Biochemist: The target is a protein-tyrosine-phosphatase from Variovorax: MTSSHTTNVLFICNSNAARSLMVEALLNQLAGERFHAYSAGSTPAPDGQPDPRTLKVLQEGGIATEGLRSKSWGEFASASAPSMDLIVTLCDEAAGETCPVWPGRPATAHWSHPDPRALDAQRDPDVFVHAMYAIRRHIDLLVALPDARIEHLVLESEAARIGKS

The starting minibinder is: SAEEDFEEFLEQLKDMDDEEQFELALEFIEESDLLSEFEDMDDEEKRNEAQFLASLARSSLNQ

Here is the predicted structure of the unmutated complex.
Amino acid sequence: MTSSHTTNVLFICNSNAARSLMVEALLNQLAGERFHAYSAGSTPAPDGQPDPRTLKVLQEGGIATEGLRSKSWGEFASASAPSMDLIVTLCDEAAGETCPVWPGRPATAHWSHPDPRALDAQRDPDVFVHAMYAIRRHIDLLVALPDARIEHLVLESEAARIGKS
Amino acid sequence: SAEEDFEEFLEQLKDMDDEEQFELALEFIEESDLLSEFEDMDDEEKRNEAQFLASLARSSLNQ
Repeated sequence: MTSSHTTNVLFICNSNAARSLMVEALLNQLAGERFHAYSAGSTPAPDGQPDPRTLKVLQEGGIATEGLRSKSWGEFASASAPSMDLIVTLCDEAAGETCPVWPGRPATAHWSHPDPRALDAQRDPDVFVHAMYAIRRHIDLLVALPDARIEHLVLESEAARIGKS
Repeated sequence: SAEEDFEEFLEQLKDMDDEEQFELALEFIEESDLLSEFEDMDDEEKRNEAQFLASLARSSLNQ
């Protein structure tokens, strides 16, 4: 029988309108048996809508976009939220911000990627295509790790010596 | 095996500072052939991948 554990990973950037949505959509489609990917932002879009260019490049790449929305990281800090195994910050600003206290004390990692929206004031959609390819390479690293390595990260966050609160 | 290689990588990291851990992570990705396109990445992209792997490994060690 196969692995009994699917790793919950939350990807965070500021707006949750581009980068983190790309990661959520790509990881769920490419490795959804191993990962449940979520995304959120520190300052999400007021209307909850992804950047349309994000949706476009994903759709043109054959990646499902149903259900993607820009949402606050506070949704994942509540007691009723799914417990995350891993939190990944995608921009230096989010890595430096005061985060909520995450339920379950997940492992944390940082993955720097420039915001394609910041590069795009007068541009066509090629900037977003390039961002999607760069993010795909980040995902390939995570997917290349064996399930035992991912389980190791999760188990260490719950190690027997985790008496500090 | 890949699992044994990763466990050895984690063991080697235990006595290293942050810069040493980054360099080991960079070597691990390259030597383990984890990313088929790694050689085509520029230095900043390679750095970002190594930093991510090192950050994951540090999380594992510091628990």

Structural biologist: Every structure and outcome here comes from prediction, with no affinity measured.

Biochemist: What happens when the binder takes F to W at position 28 and L to F at position 56?

Structural biologist: The modelled interface deteriorates. Neither the starting design nor this mutant, with its larger side chains in helices 2 and 3, docks reliably, so contacts cannot explain why.

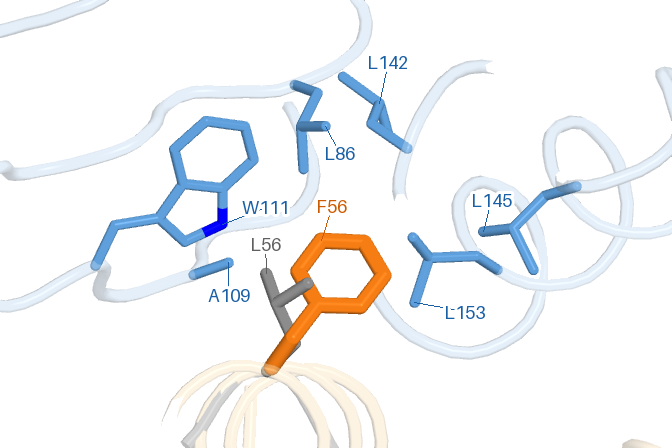
L to F at position 56 near target W111, L142 and L145, with the old side chain gray, the new orange and target residues blue. Throughout, dashed lines are the polar contacts of just the one model drawn; the description keeps to bonds found in a majority of the models.

Biochemist: How about E to L at position 3 with F to L at position 52?

Structural biologist: That is predicted to diminish binding. Helix 1 loses a charge and helix 3 a ring, but the binder's placement remains too uncertain to interpret.

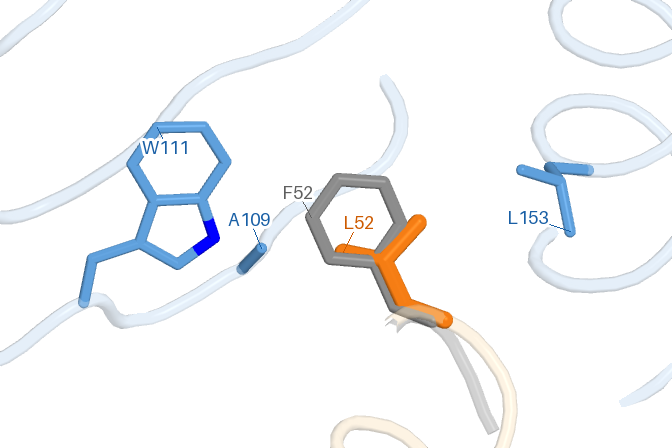
F to L at position 52 near target A109, W111 and L153.

Biochemist: And M to D at position 41 with N to L at position 48?

Structural biologist: The modelled interface deteriorates again. A loop gains a charge and helix 3 loses an amide, with no dependable contacts to compare. The starting design remains the parent sequence.

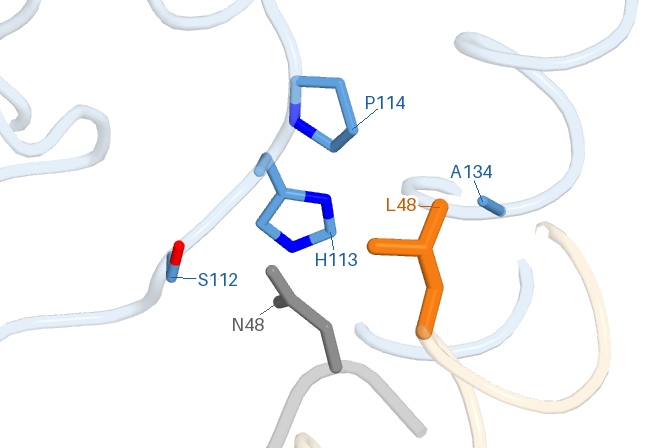
N to L at position 48 near target S112, H113 and P114.

Biochemist: Take D to A at position 5, E to D at position 7, E to N at position 49 and S to A at position 59.

Structural biologist: The modelled interface improves, and a definite pose emerges. In helix 1, binder D7 forms a salt bridge with target R149, while A5 finds no consistent partner. In helix 3, N49 rests against target H138, and A59 grazes a patch including target A107 and L153. No mutation can be credited alone, but together they make the new parent sequence.

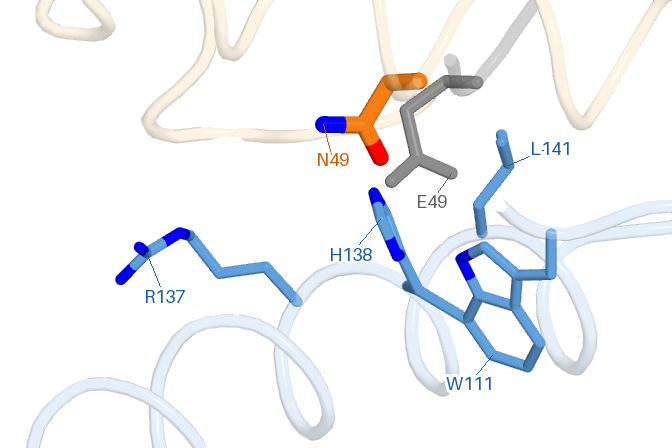
E to N at position 49 near target R137, H138 and L141.

Biochemist: What about N to T at position 49 with A to S at position 59?

Structural biologist: Predicted binding diminishes, and docking turns uncertain. The branched threonine may suit target H138 less than asparagine does, or the restored hydroxyl at 59 may sit poorly on a largely nonpolar patch.

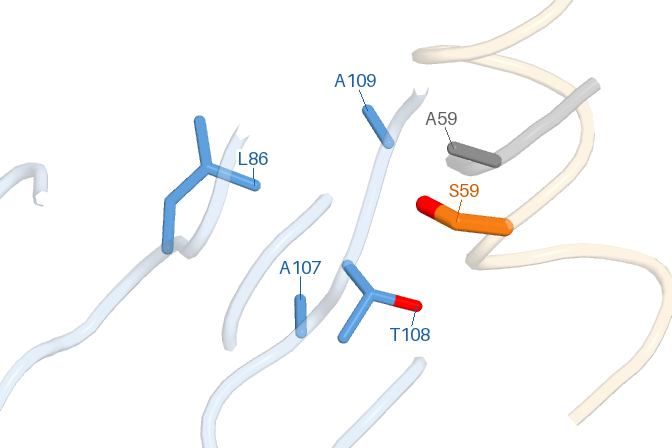
A to S at position 59 near target L86, A107, T108 and A109.

Biochemist: Suppose we have L to F at position 35 and F to E at position 52.

Structural biologist: The modelled interface deteriorates sharply, leaving no reliable arrangement. In the parent sequence, loop residue L35 touches target D140 and L141, and F52 lies against target W111. Putting a charge where two aromatic rings meet is plausibly costly, though the bulkier loop could contribute.

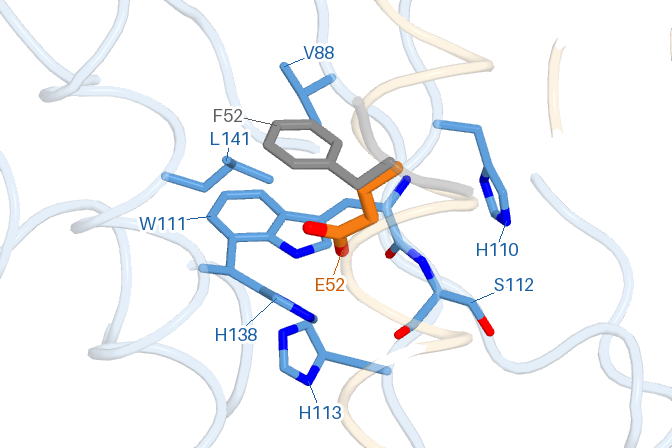
F to E at position 52 near target W111, H138 and L141.

Biochemist: How does D to Q at position 7 fare with E to L at position 45?

Structural biologist: It is predicted to diminish binding greatly. Binder D7 pairs with target R149, and E45, in helix 3, with target R137. Neutral replacements cannot form those salt bridges, which may be why the pose no longer holds.

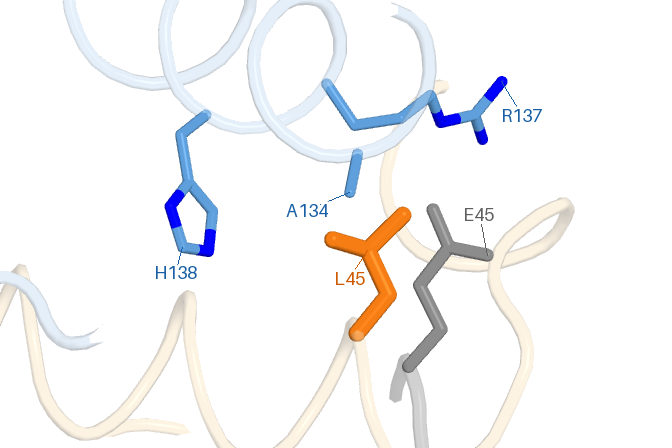
E to L at position 45 near target A134, R137 and H138.

Biochemist: And I to F at position 29 with F to N at position 52?

Structural biologist: The modelled interface deteriorates severely and loses its defined pose. Binder I29, in helix 2, ordinarily meets target L141, where a ring may be too large. Asparagine at 52 also offers target W111 much less nonpolar surface.

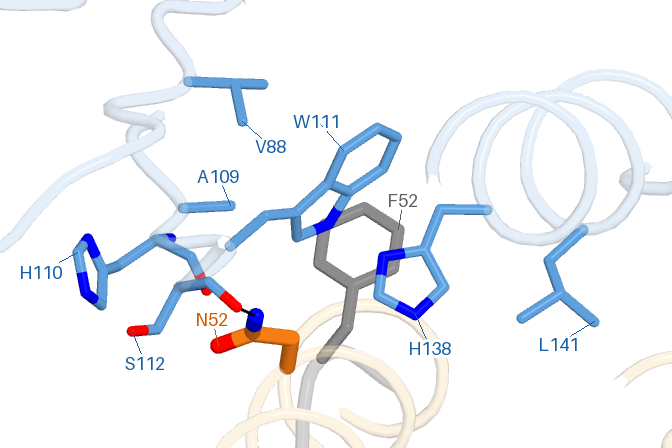
F to N at position 52 near target W111, H138 and L141.

Biochemist: Consider F to I at position 6, E to A at position 45, N to P at position 49 and S to Y at position 55.

Structural biologist: Predicted binding falls steeply, with no trustworthy placement. This removes binder F6's ring from target L145, P146 and R149, and E45's charge from target R137. Proline may distort helix 3, and tyrosine may not fit where little S55 hydrogen-bonds to the backbone of target H110. Any could be responsible.

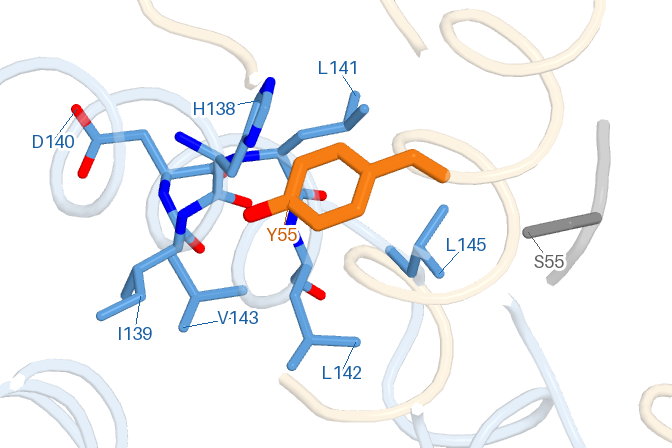
S to Y at position 55 near target H138, L141, L142 and L145.

Biochemist: What comes of D to V at position 7, F to P at position 52, A to S at position 59 and Q to A at position 63?

Structural biologist: The modelled interface deteriorates drastically, and the pose is unresolved. The acid facing target R149 and the ring facing target W111 both disappear, and proline threatens helix 3. Binder A59 and Q63, the latter near target E156, make only glancing contacts and probably matter less.

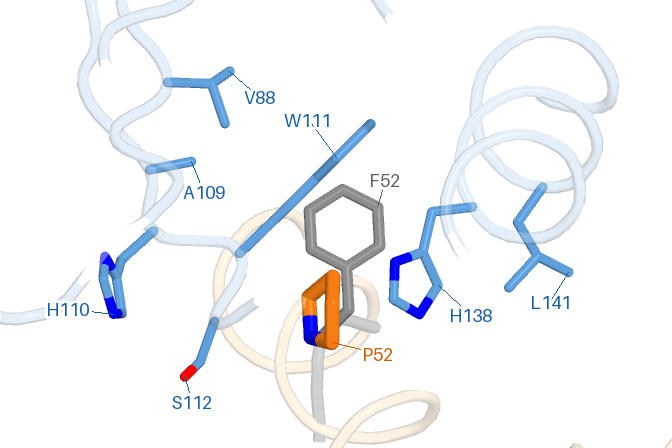
F to P at position 52 near target H110, W111 and H138.

Biochemist: What about D to E at position 7 with N to E at position 49?

Structural biologist: Restoring these starting residues is predicted to diminish binding, and docking becomes doubtful. Glutamate keeps the charge at 7, so its length may matter beside target R149, or a neutral residue may better suit target H138. Evidently A5 and A59 alone do not sustain the pose.

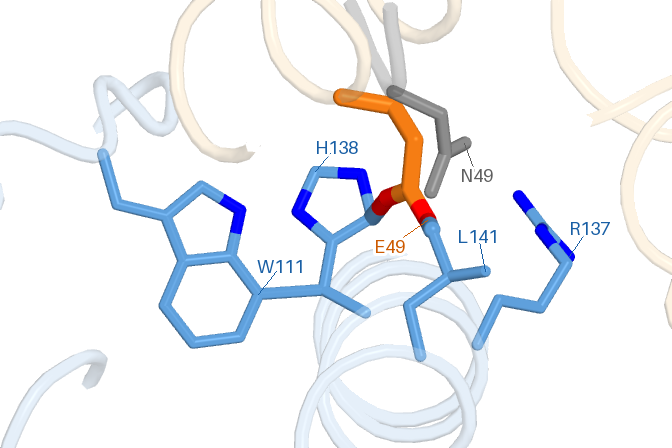
N to E at position 49 near target R137, H138 and L141.

Biochemist: And F to W at position 38 with L to F at position 53?

Structural biologist: The modelled interface improves greatly, giving a new parent sequence. Binder L53 only brushes target L141 and L145, whereas F53 nestles against both, probably filling a hydrophobic gap. Loop position 38 has no persistent target contact either way, though an indirect effect is possible. The pose also shifts: binder L34 reaches target A144, L35 trades target D140 for R137, N49 meets target L141, and S55 loses its backbone hydrogen bond.

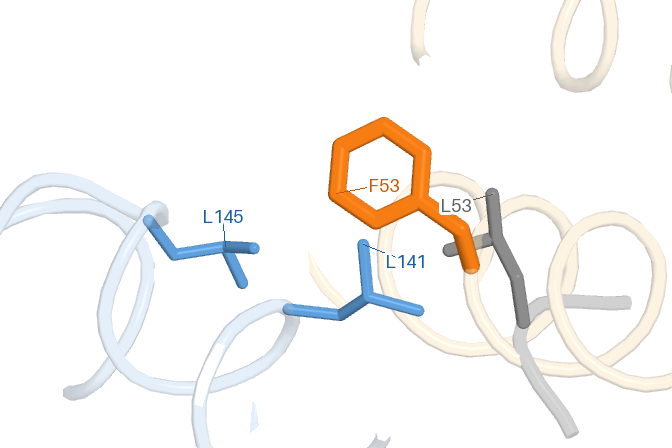
L to F at position 53 near target L141 and L145.

Biochemist: How about L to F at position 35 with N to S at position 49?

Structural biologist: Predicted binding diminishes sharply, and the binder no longer settles. Both original side chains lie against target R137 and L141. Phenylalanine may crowd that spot, while serine may fall short of it.

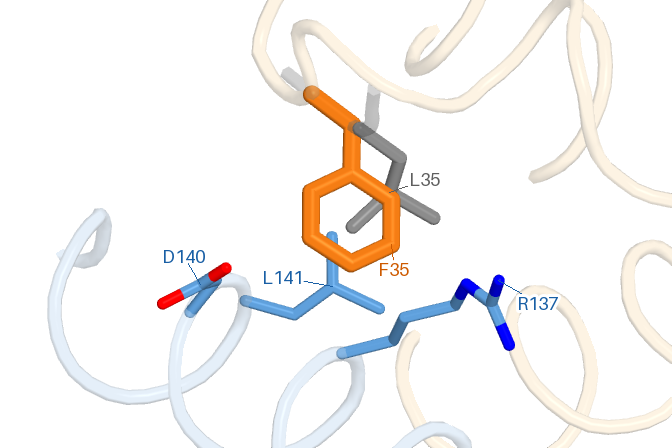
L to F at position 35 near target R137, D140 and L141.

Biochemist: Take E to D at position 37 with S to I at position 60.

Structural biologist: This is predicted to boost binding and becomes the parent sequence. Binder E37, in the loop, has no stable partner, but D37 forms a salt bridge with target R137. I60, in helix 3, keeps serine's contacts with target R149 and L153 and adds L145, suiting that greasy surface. Binder N48 and S55 also gain hydrogen bonds to the backbone of target S112 and H110, respectively. Either mutation, or both, could drive the gain.

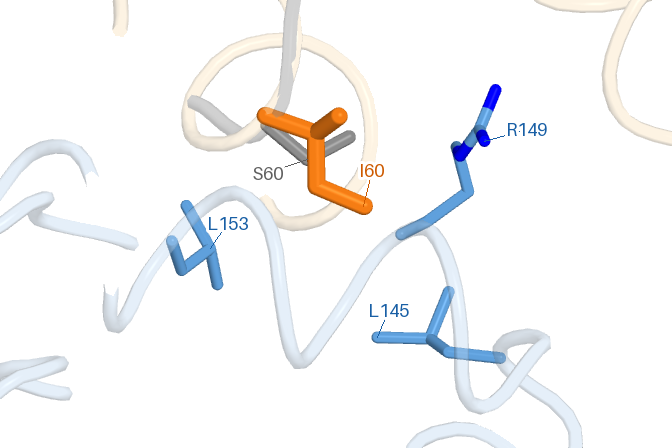
S to I at position 60 near target L145, R149 and L153.

Biochemist: What of F to W at position 6, D to R at position 7, L to K at position 34 and L to M at position 56?

Structural biologist: The modelled interface deteriorates severely, with no credible docking. Arginine at 7 would likely repel target R149, and lysine brings charge to L34's nonpolar contact with target L141 and A144. Reshaping binder F6 and L56, both against target L145, could add to the damage.

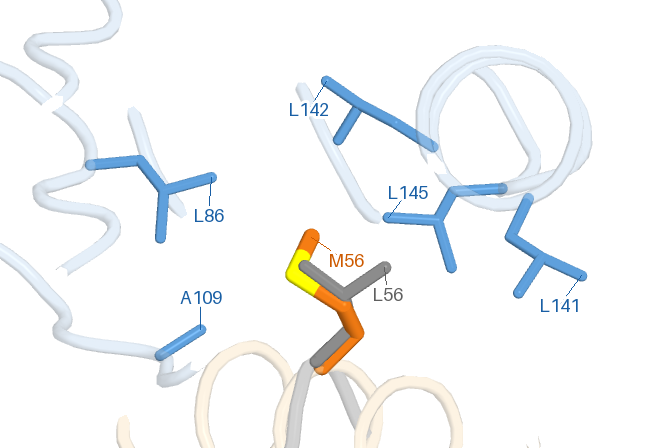
L to M at position 56 near target L141, L142 and L145.

Biochemist: And F to Y at position 6 with L to H at position 35?

Structural biologist: Predicted binding drops steeply, although a pose survives. Binder Y6 keeps phenylalanine's partners, and H35 even adds a hydrogen bond to target R137's backbone. However, binder L34 loses target A144, F52 loses target L141, and L56 loses target L145. Those hydrophobic losses may outweigh the new bond, so the parent sequence stays.

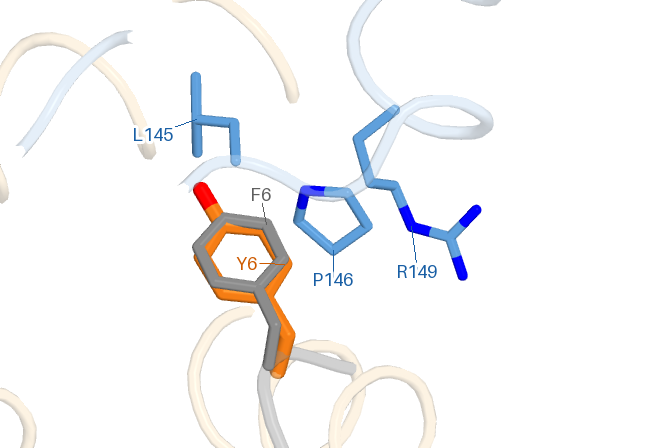
F to Y at position 6 near target L145, P146 and R149.

Biochemist: Which design is best overall?

Structural biologist: The mutant that adds D37 and I60 to A5, D7, W38, N49, F53 and A59. Its modelled interface is confident and far better than the start's: SAEEAFDEFLEQLKDMDDEEQFELALEFIEESDLLSDWEDMDDEEKRNNAQFFASLARAILNQ

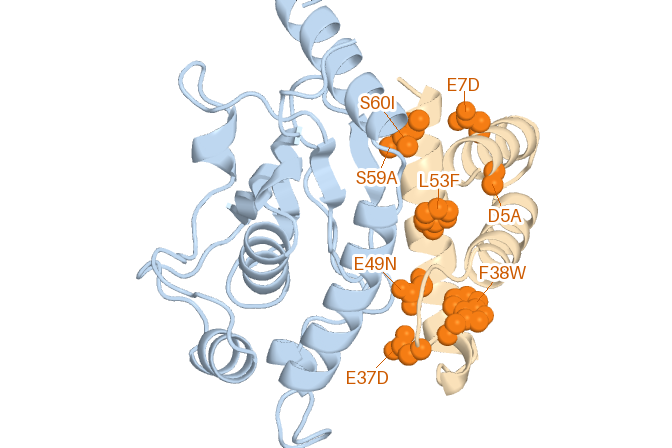
The final complex, with the target pale blue, the binder pale orange and side chains differing from the start as orange spheres.

Biochemist: So what does this target want from a binder?

Structural biologist: The predictions favor hydrophobic cover for target W111, L141, L142, L145 and L153. The binder supplies it through phenylalanines at 6, 52 and 53 and aliphatic side chains at 29, 34, 35, 56 and 60. They also favor acids beside the target's arginines: binder D7 for R149, and D37 and E45 for R137. Compact polar residues complete the fit, with binder N48 and S55 bonding to the target's backbone and neutral N49 beside target R137 and L141.

The predictions disfavor removing or reversing the charges at binder 7 and 45, putting polar residues into the hydrophobic patch, adding rings at 35, or placing proline in helix 3. Since every mutant combines mutations, these preferences remain inferences.